Side-chain choices for a minibinder against a RelE/ParE family toxin

How does a helical binder cover exposed aromatic and aliphatic side chains while also accommodating the arginines around them? That was the problem posed by this site on a bacterial type II toxin-antitoxin system RelE/ParE family toxin. Every structure and outcome here was computed, and none rests on a binding measurement.

Target sequence: MEVRVTKRAQAHIDRAALWWDENRPLAPEAFDEELAEAFSLLSAEPGIGAPVLNVHARGVRRVHLARVHYYLYYRVRGSRVEVLALWHTSRGIGPFL

Starting binder, 88 residues: NKKEQKRMVKKFKETTDELIEMVREVLKEAYEEPDEDKLAVLAIYAVIMEELLEAARKKLRGKKAKKLIKQREEFLEDLKESLEELMQ

Structure prediction before any mutation:
Amino acid sequence: MEVRVTKRAQAHIDRAALWWDENRPLAPEAFDEELAEAFSLLSAEPGIGAPVLNVHARGVRRVHLARVHYYLYYRVRGSRVEVLALWHTSRGIGPFL
Amino acid sequence: NKKEQKRMVKKFKETTDELIEMVREVLKEAYEEPDEDKLAVLAIYAVIMEELLEAARKKLRGKKAKKLIKQREEFLEDLKESLEELMQ
């Protein structure tokens, strides 16, 4: 199944990648690698993500990019996976950086 | 301890400030030209804010933290109202 990234989601990805380069220089490839793995997984198994339980976000699912602490939000639209957002986990108020 | 609390409160403020900026940008665009992708993204931002608030209520202490949490709760309510308006 084709994975399409919305313009807004690409902006989220670009912002996260810049943050990663600046703040995690000892693991410079980890973000890009985990993102690529997530796209491959969604292409093969679009139903794998957890549903987002919100009445305004029906049909939205997310996958956990656990090594880099992000959620990738997506939905299946017709024959495509549409990536809608990327955002760091709520653990962003914790002690990890 | 107080040093850890101060750091977590600062991080909560910075994280939610970033999210608020993104919400305001998408809201402006959605009121001008609504579409399903913008509405979905706004709904995702509301989910993110709710989860950040849940974590903050559990972990943060003190008067400054409580004031900040209340401000973010009010923002979330405003966002939900805007979403309902845009979806009608």
């Amino acid at each position: 199944m084709e994975v399409r990234v919305t313009k807004r989601a690409q902006a989220h990805i670009d912002r996260a990648a810049l943050w990663w380069d600046e703040n995690r220089p000892l693991a410079p490839e980890a973000f890009d690698e985990e993102l690529a793995e997530a796209f491959s997984l969604l292409s093969a198994e679009p139903g794998i993500g957890a549903p987002v339980l919100n009445v305004h976000a029906r049909g939205v699912r997310r996958v956990h990019l656990a090594r880099v602490h992000y959620y990738l939000y997506y939905r299946v639209r017709g024959s495509r996976v549409e990536v809608l957002a990327l955002w760091h986990t709520s653990r962003g108020i914790g002690p990890f950086l | 301890n107080k040093k850890e609390q101060k750091r977590m409160v600062k991080k909560f403020k910075e994280t939610t400030d970033e999210l608020i900026e993104m919400v305001r940008e998408v809201l402006k665009e959605a009121y001008e030209e609504p579409d399903e992708d913008k509405l979905a993204v706004l709904a995702i931002y509301a989910v993110i804010m709710e989860e950040l608030l849940e974590a903050a209520r559990k972990k943060l202490r003190g008067k400054k933290a409580k004031k900040l949490i209340k401000q973010r709760e009010e923002f979330l309510e405003d966002l939900k109202e805007s979403l309902e308006e845009l979806m009608q």

Each design was compared with the parent sequence, meaning the best one up to that point. Residues belong to the binder unless marked as the target's.

1. T15→H + D37→W + L83→N was expected to hurt badly. T15 had grazed target W87, D37 had sat near the like charge of target E82, and L83 had rested on target H56. The design had no reliable pose, so neither the bulky tryptophan nor the loss of leucine packing could be singled out.

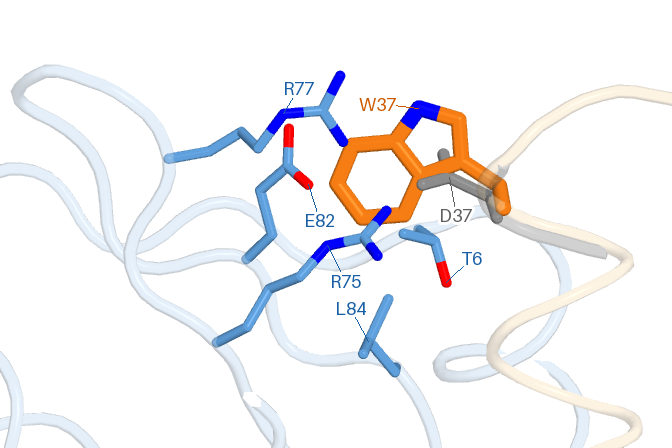
D37→W overlaid on the parent pose near target R75, R77 and E82, with the old side chain gray, the new one orange and target residues blue. Dashes in these pictures mark polar contacts in a single prediction; the description keeps to bonds found in a majority of the models.

2. A55→E was expected to make little difference. This helix 2 position touched target I93 with either side chain, and the added carboxylate found no partner. The parent sequence was kept.

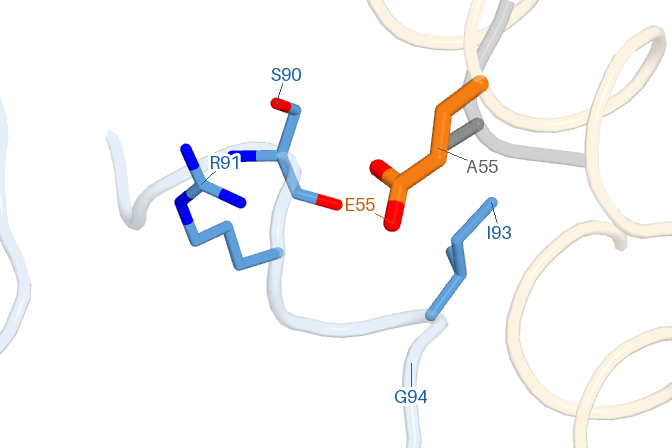
A55→E beside target S90, R91, I93 and G94.

3. M8→L + M22→Q + V41→L was expected to help, and became the parent sequence. In helix 1, L8 settled against target I93, which methionine had only brushed, while Q22 kept target W87 but gave up target H12 and R15. In helix 2, L41 stayed on target R8, and Y45 gained packing against target W87. Better hydrophobic fit may explain the gain, though no mutation was tested alone.

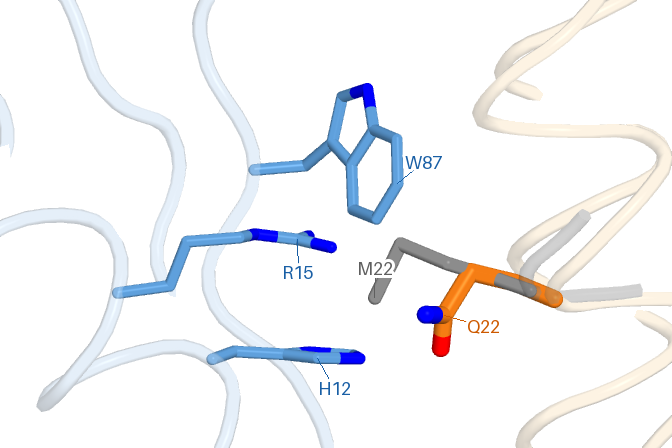
M22→Q with target H12, R15 and W87.

4. For K59→S, the predicted effect was neutral, and the mutation was not kept. Lysine had lain against target G92, whereas serine met target F96, apparently an even trade along the target's C-terminal tail.

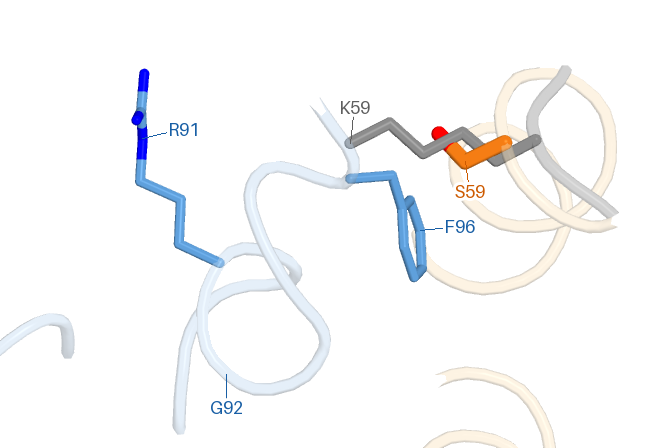
K59→S near target R91, G92 and F96.

5. L8→F + K11→E + E29→Y + D37→K was expected to hurt severely, and gave no trustworthy pose. K11 had hydrogen-bonded to the backbone of target L97, while E29 and D37 had formed salt bridges with target R8 and R75. Removing two acids that faced arginines was a plausible cause, but the other mutations could have contributed.

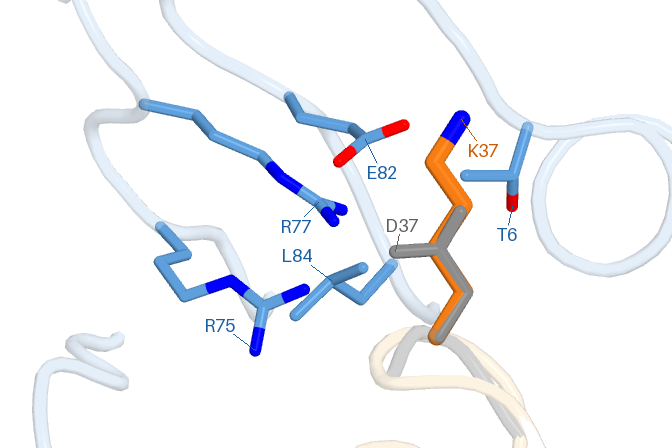
D37→K superimposed on the parent pose beside target R75, R77 and E82.

6. T15→N + E18→L + L41→F + Y45→Q was expected to do substantial harm. N15 gained a hydrogen bond to the backbone of target G94, and F41 reached target H12. However, L18 lost the salt bridge to target R15, and Q45 lost tyrosine's hydrogen bond to target H12. Both positions also stopped packing against target W87, and these losses probably outweighed the gains.

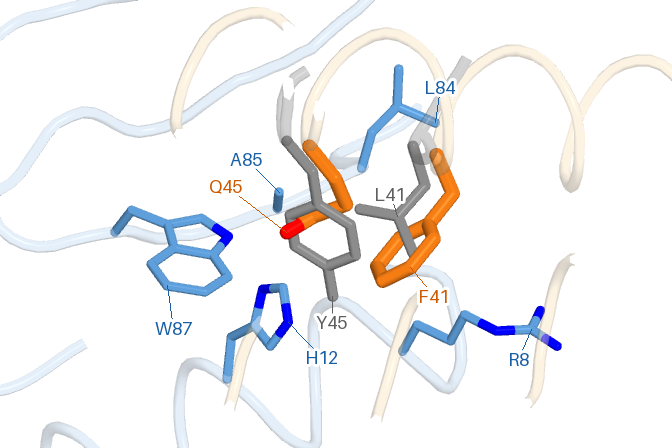
L41→F + Y45→Q among target R8, H12, L84 and W87.

7. With T15→E + E18→L + L41→F + L83→V, predicted binding suffered. E15 hydrogen-bonded to target W87, F41 spread onto target T6 and L84, and V83 still met target H56. The bridge to target R15 disappeared again, however, and I44 lost target A85. Keeping Y45 may have made this setback milder than the previous one.

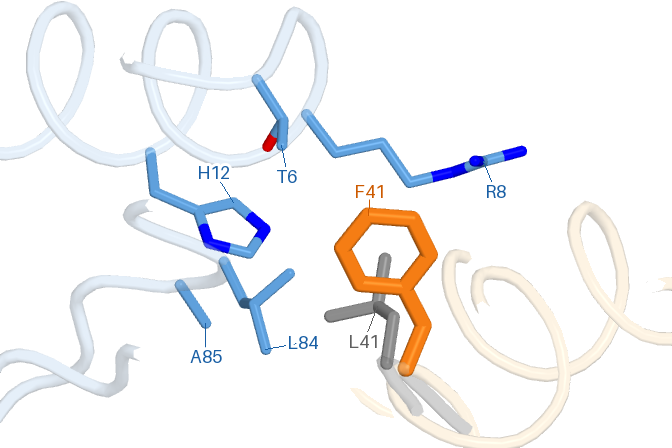
L41→F surrounded by target T6, R8, H12 and L84.

8. L19→M + V26→I + E84→M was expected to hurt a great deal. M19 and I26 kept their respective partners, target W87 and R8, while position 84 drew away from target H56. E18 and Q22 both lost target W87 and F12 lost target I93, suggesting that helix 1 sat less well.

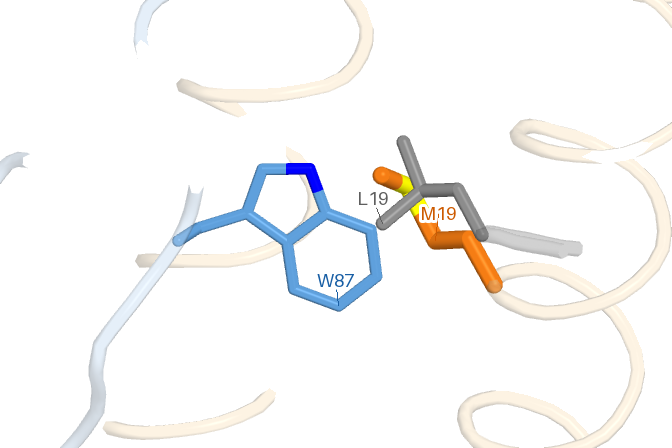
L19→M next to target W87.

9. L8→I + A55→E + E84→K was expected neither to help nor to hurt, and was dropped. Contact with target I93 faded at position 8 and grew at position 55, possibly in compensation. K84 only skimmed target H56, so close packing there seemed dispensable.

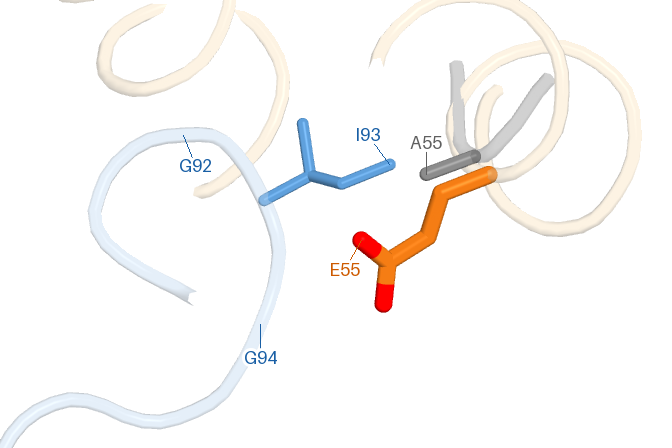
A55→E alongside target G92, I93 and G94.

10. K38→A was expected to help, and was carried forward. This helix 2 lysine had no stable partner, and alanine merely grazed target R8. Nearby, though, D35 gained a salt bridge with target R8, D37 met target T6, and A40 met target L84. Removing a long, positive side chain near an arginine probably let the neighbors move in.

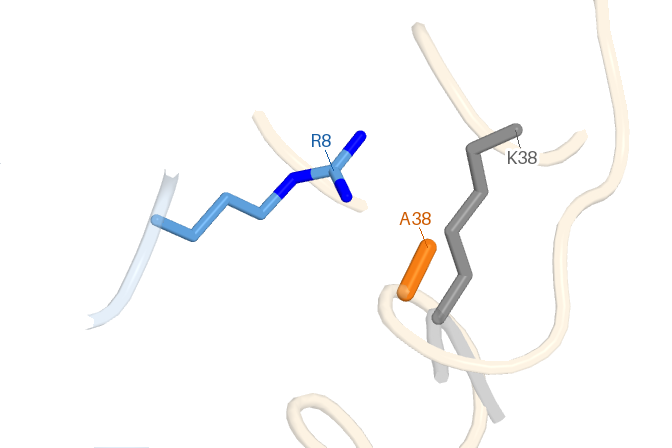
K38→A near target R8.

11. No real change was expected from K28→E, so the parent sequence stood. Neither residue at this helix 1 position engaged the target steadily. The recently gained packing at D37 and A40 vanished without evident cost, hinting that the D35 salt bridge mattered more.

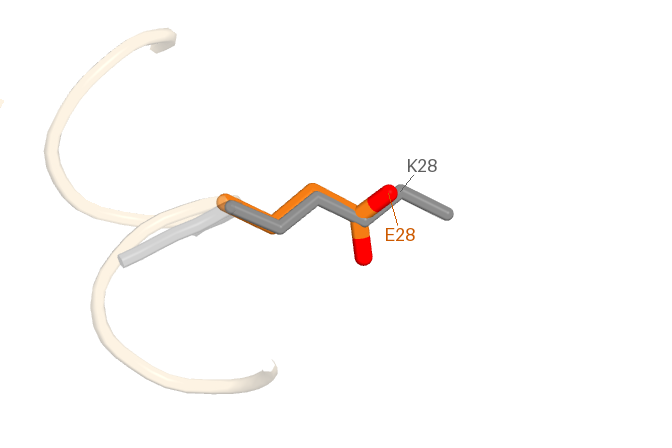
K28→E, with no target residue close enough to draw.

12. V47→A + A55→E + K59→L + K64→E was expected to help, and supplied the next parent sequence. Where A55 had simply touched target F96, E55 also met target P95 and hydrogen-bonded to the backbone of target F96 and L97. L59 shifted from target F96 to P95, and L8 and K11 gained tail contacts too. A47 kept target N54 but lost target V52, and position 64 stayed off the interface. A better grip on the tail was the likely benefit, but A55→E had been neutral earlier, so any contribution from it apparently depended on context.

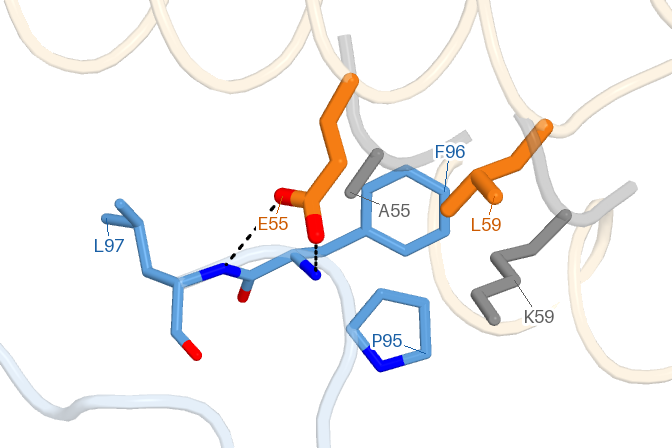
A55→E + K59→L with target P95, F96 and L97.

13. Q22→L + A38→K + A40→I + E55→D was expected to hurt considerably. L22 kept target W87, I40 added target V60, and the restored K38 had no steady partner. The shorter D55 hydrogen-bonded to target S90 instead of the tail's backbone, and K11 lost its bonds to target I93 and P95. New salt bridges to target R75 and R77 did not compensate. Both the altered tail contacts and the lysine's return were plausible causes.

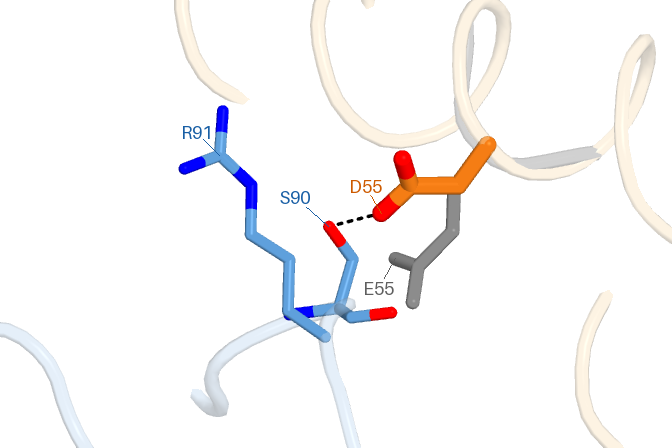
E55→D near target S90 and R91, with the parent binder laid onto the new pose.

14. On its own, L19→Q was expected to hurt. Both side chains lay against target W87, so the contacts did not explain the result. A polar amide may simply suit the indole surface less well than leucine.

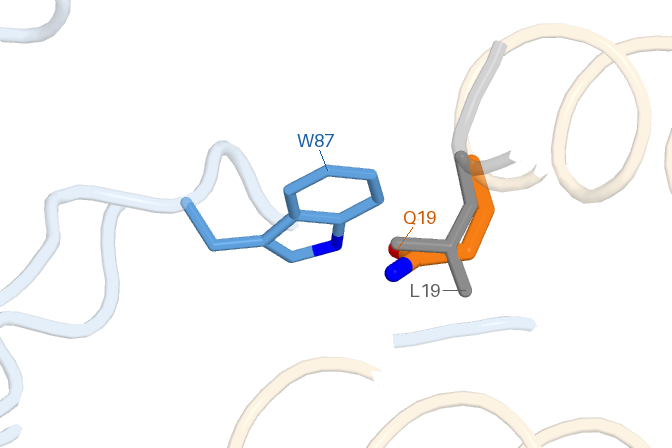
L19→Q beside target W87.

15. A large penalty was expected from E29→W. Tryptophan still leaned on target R8 but could not replace the salt bridge, and farther along helix 1, K11 and E18 lost hydrogen bonds to target I93 and H88. This single mutation suggested that charge pairing mattered more here than bulk.

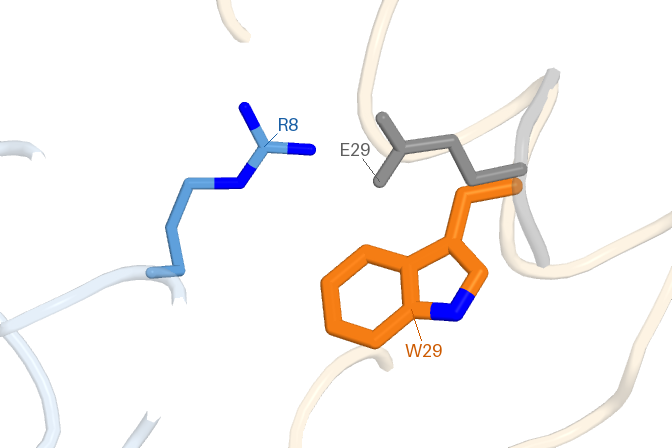
E29→W next to target R8.

16. E36→L + Y45→S + L52→M + L59→I was expected to hurt heavily. L36 gave up the salt bridge to target R77, S45 no longer reached target H12 or W87, and M52 lost leucine's hold on target F96 and L97. I59 moved from target P95 to F96. With losses spread along helix 2, no single mutation could be blamed.

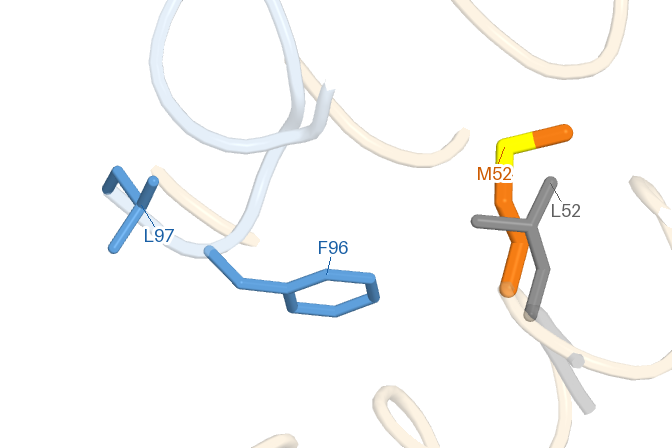
L52→M with target F96 and L97.

17. D35→E + I44→Y + K80→R + E84→G was expected to do serious damage, and the binder could not be placed with confidence. D35 had paired with target R8, K80 and E84 had contacted target H56, and I44 had nestled among target V60, Y73, L84 and A85. Tyrosine may have overfilled that pocket, or glycine may have destabilized helix 3.

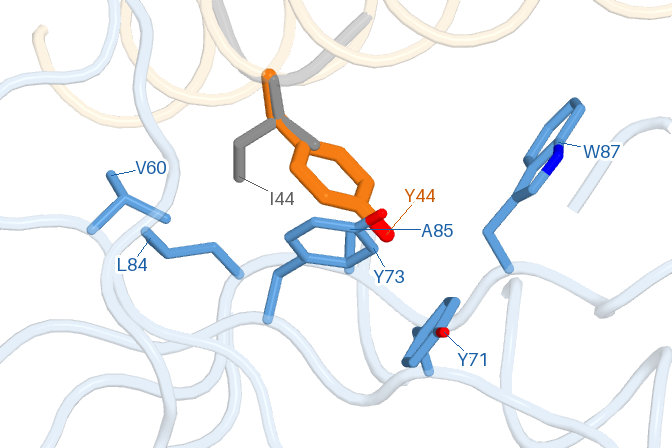
I44→Y overlaid on the parent pose among target V60, Y73, L84 and A85.

Design 12 was the best overall, with a confidently modelled interface and far better predicted binding than the start. It carried M8→L + M22→Q + K38→A + V41→L + V47→A + A55→E + K59→L + K64→E.

Final sequence: NKKEQKRLVKKFKETTDELIEQVREVLKEAYEEPDEDALALLAIYAAIMEELLEEARKLLRGKEAKKLIKQREEFLEDLKESLEELMQ

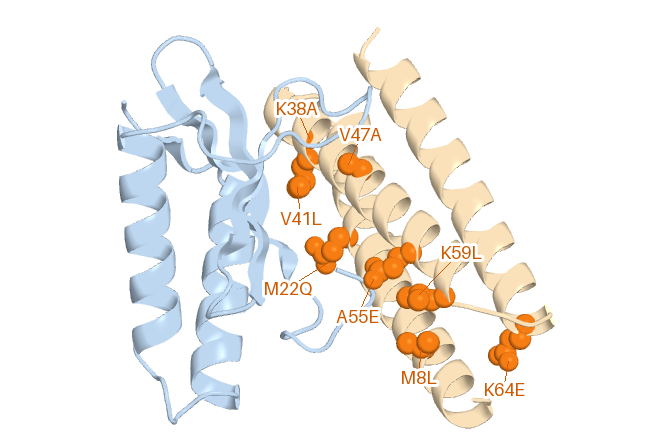
The final complex, with the target pale blue, the binder pale orange and side chains that differ from the start as orange spheres.

The predictions favored a hydrophobic center, with aliphatic I44 and I48 on the target's strands, leucine at 19 against target W87, and tyrosine at 45 spanning target H12 and W87. Around it they favored acids facing arginines: E29 and D35 for target R8, E36 for target R77 and E51 for target R62, with a small, neutral residue at 38. The target's tail was best accommodated by leucines at 8, 52 and 59, plus hydrogen bonds from K11 and E55 to its backbone.

Single mutations argued most directly against glutamine at 19, tryptophan at 29 and lysine at 38. Less certainly, combined mutations argued against replacing E18, removing the ring at 45, enlarging I44 or shortening E55.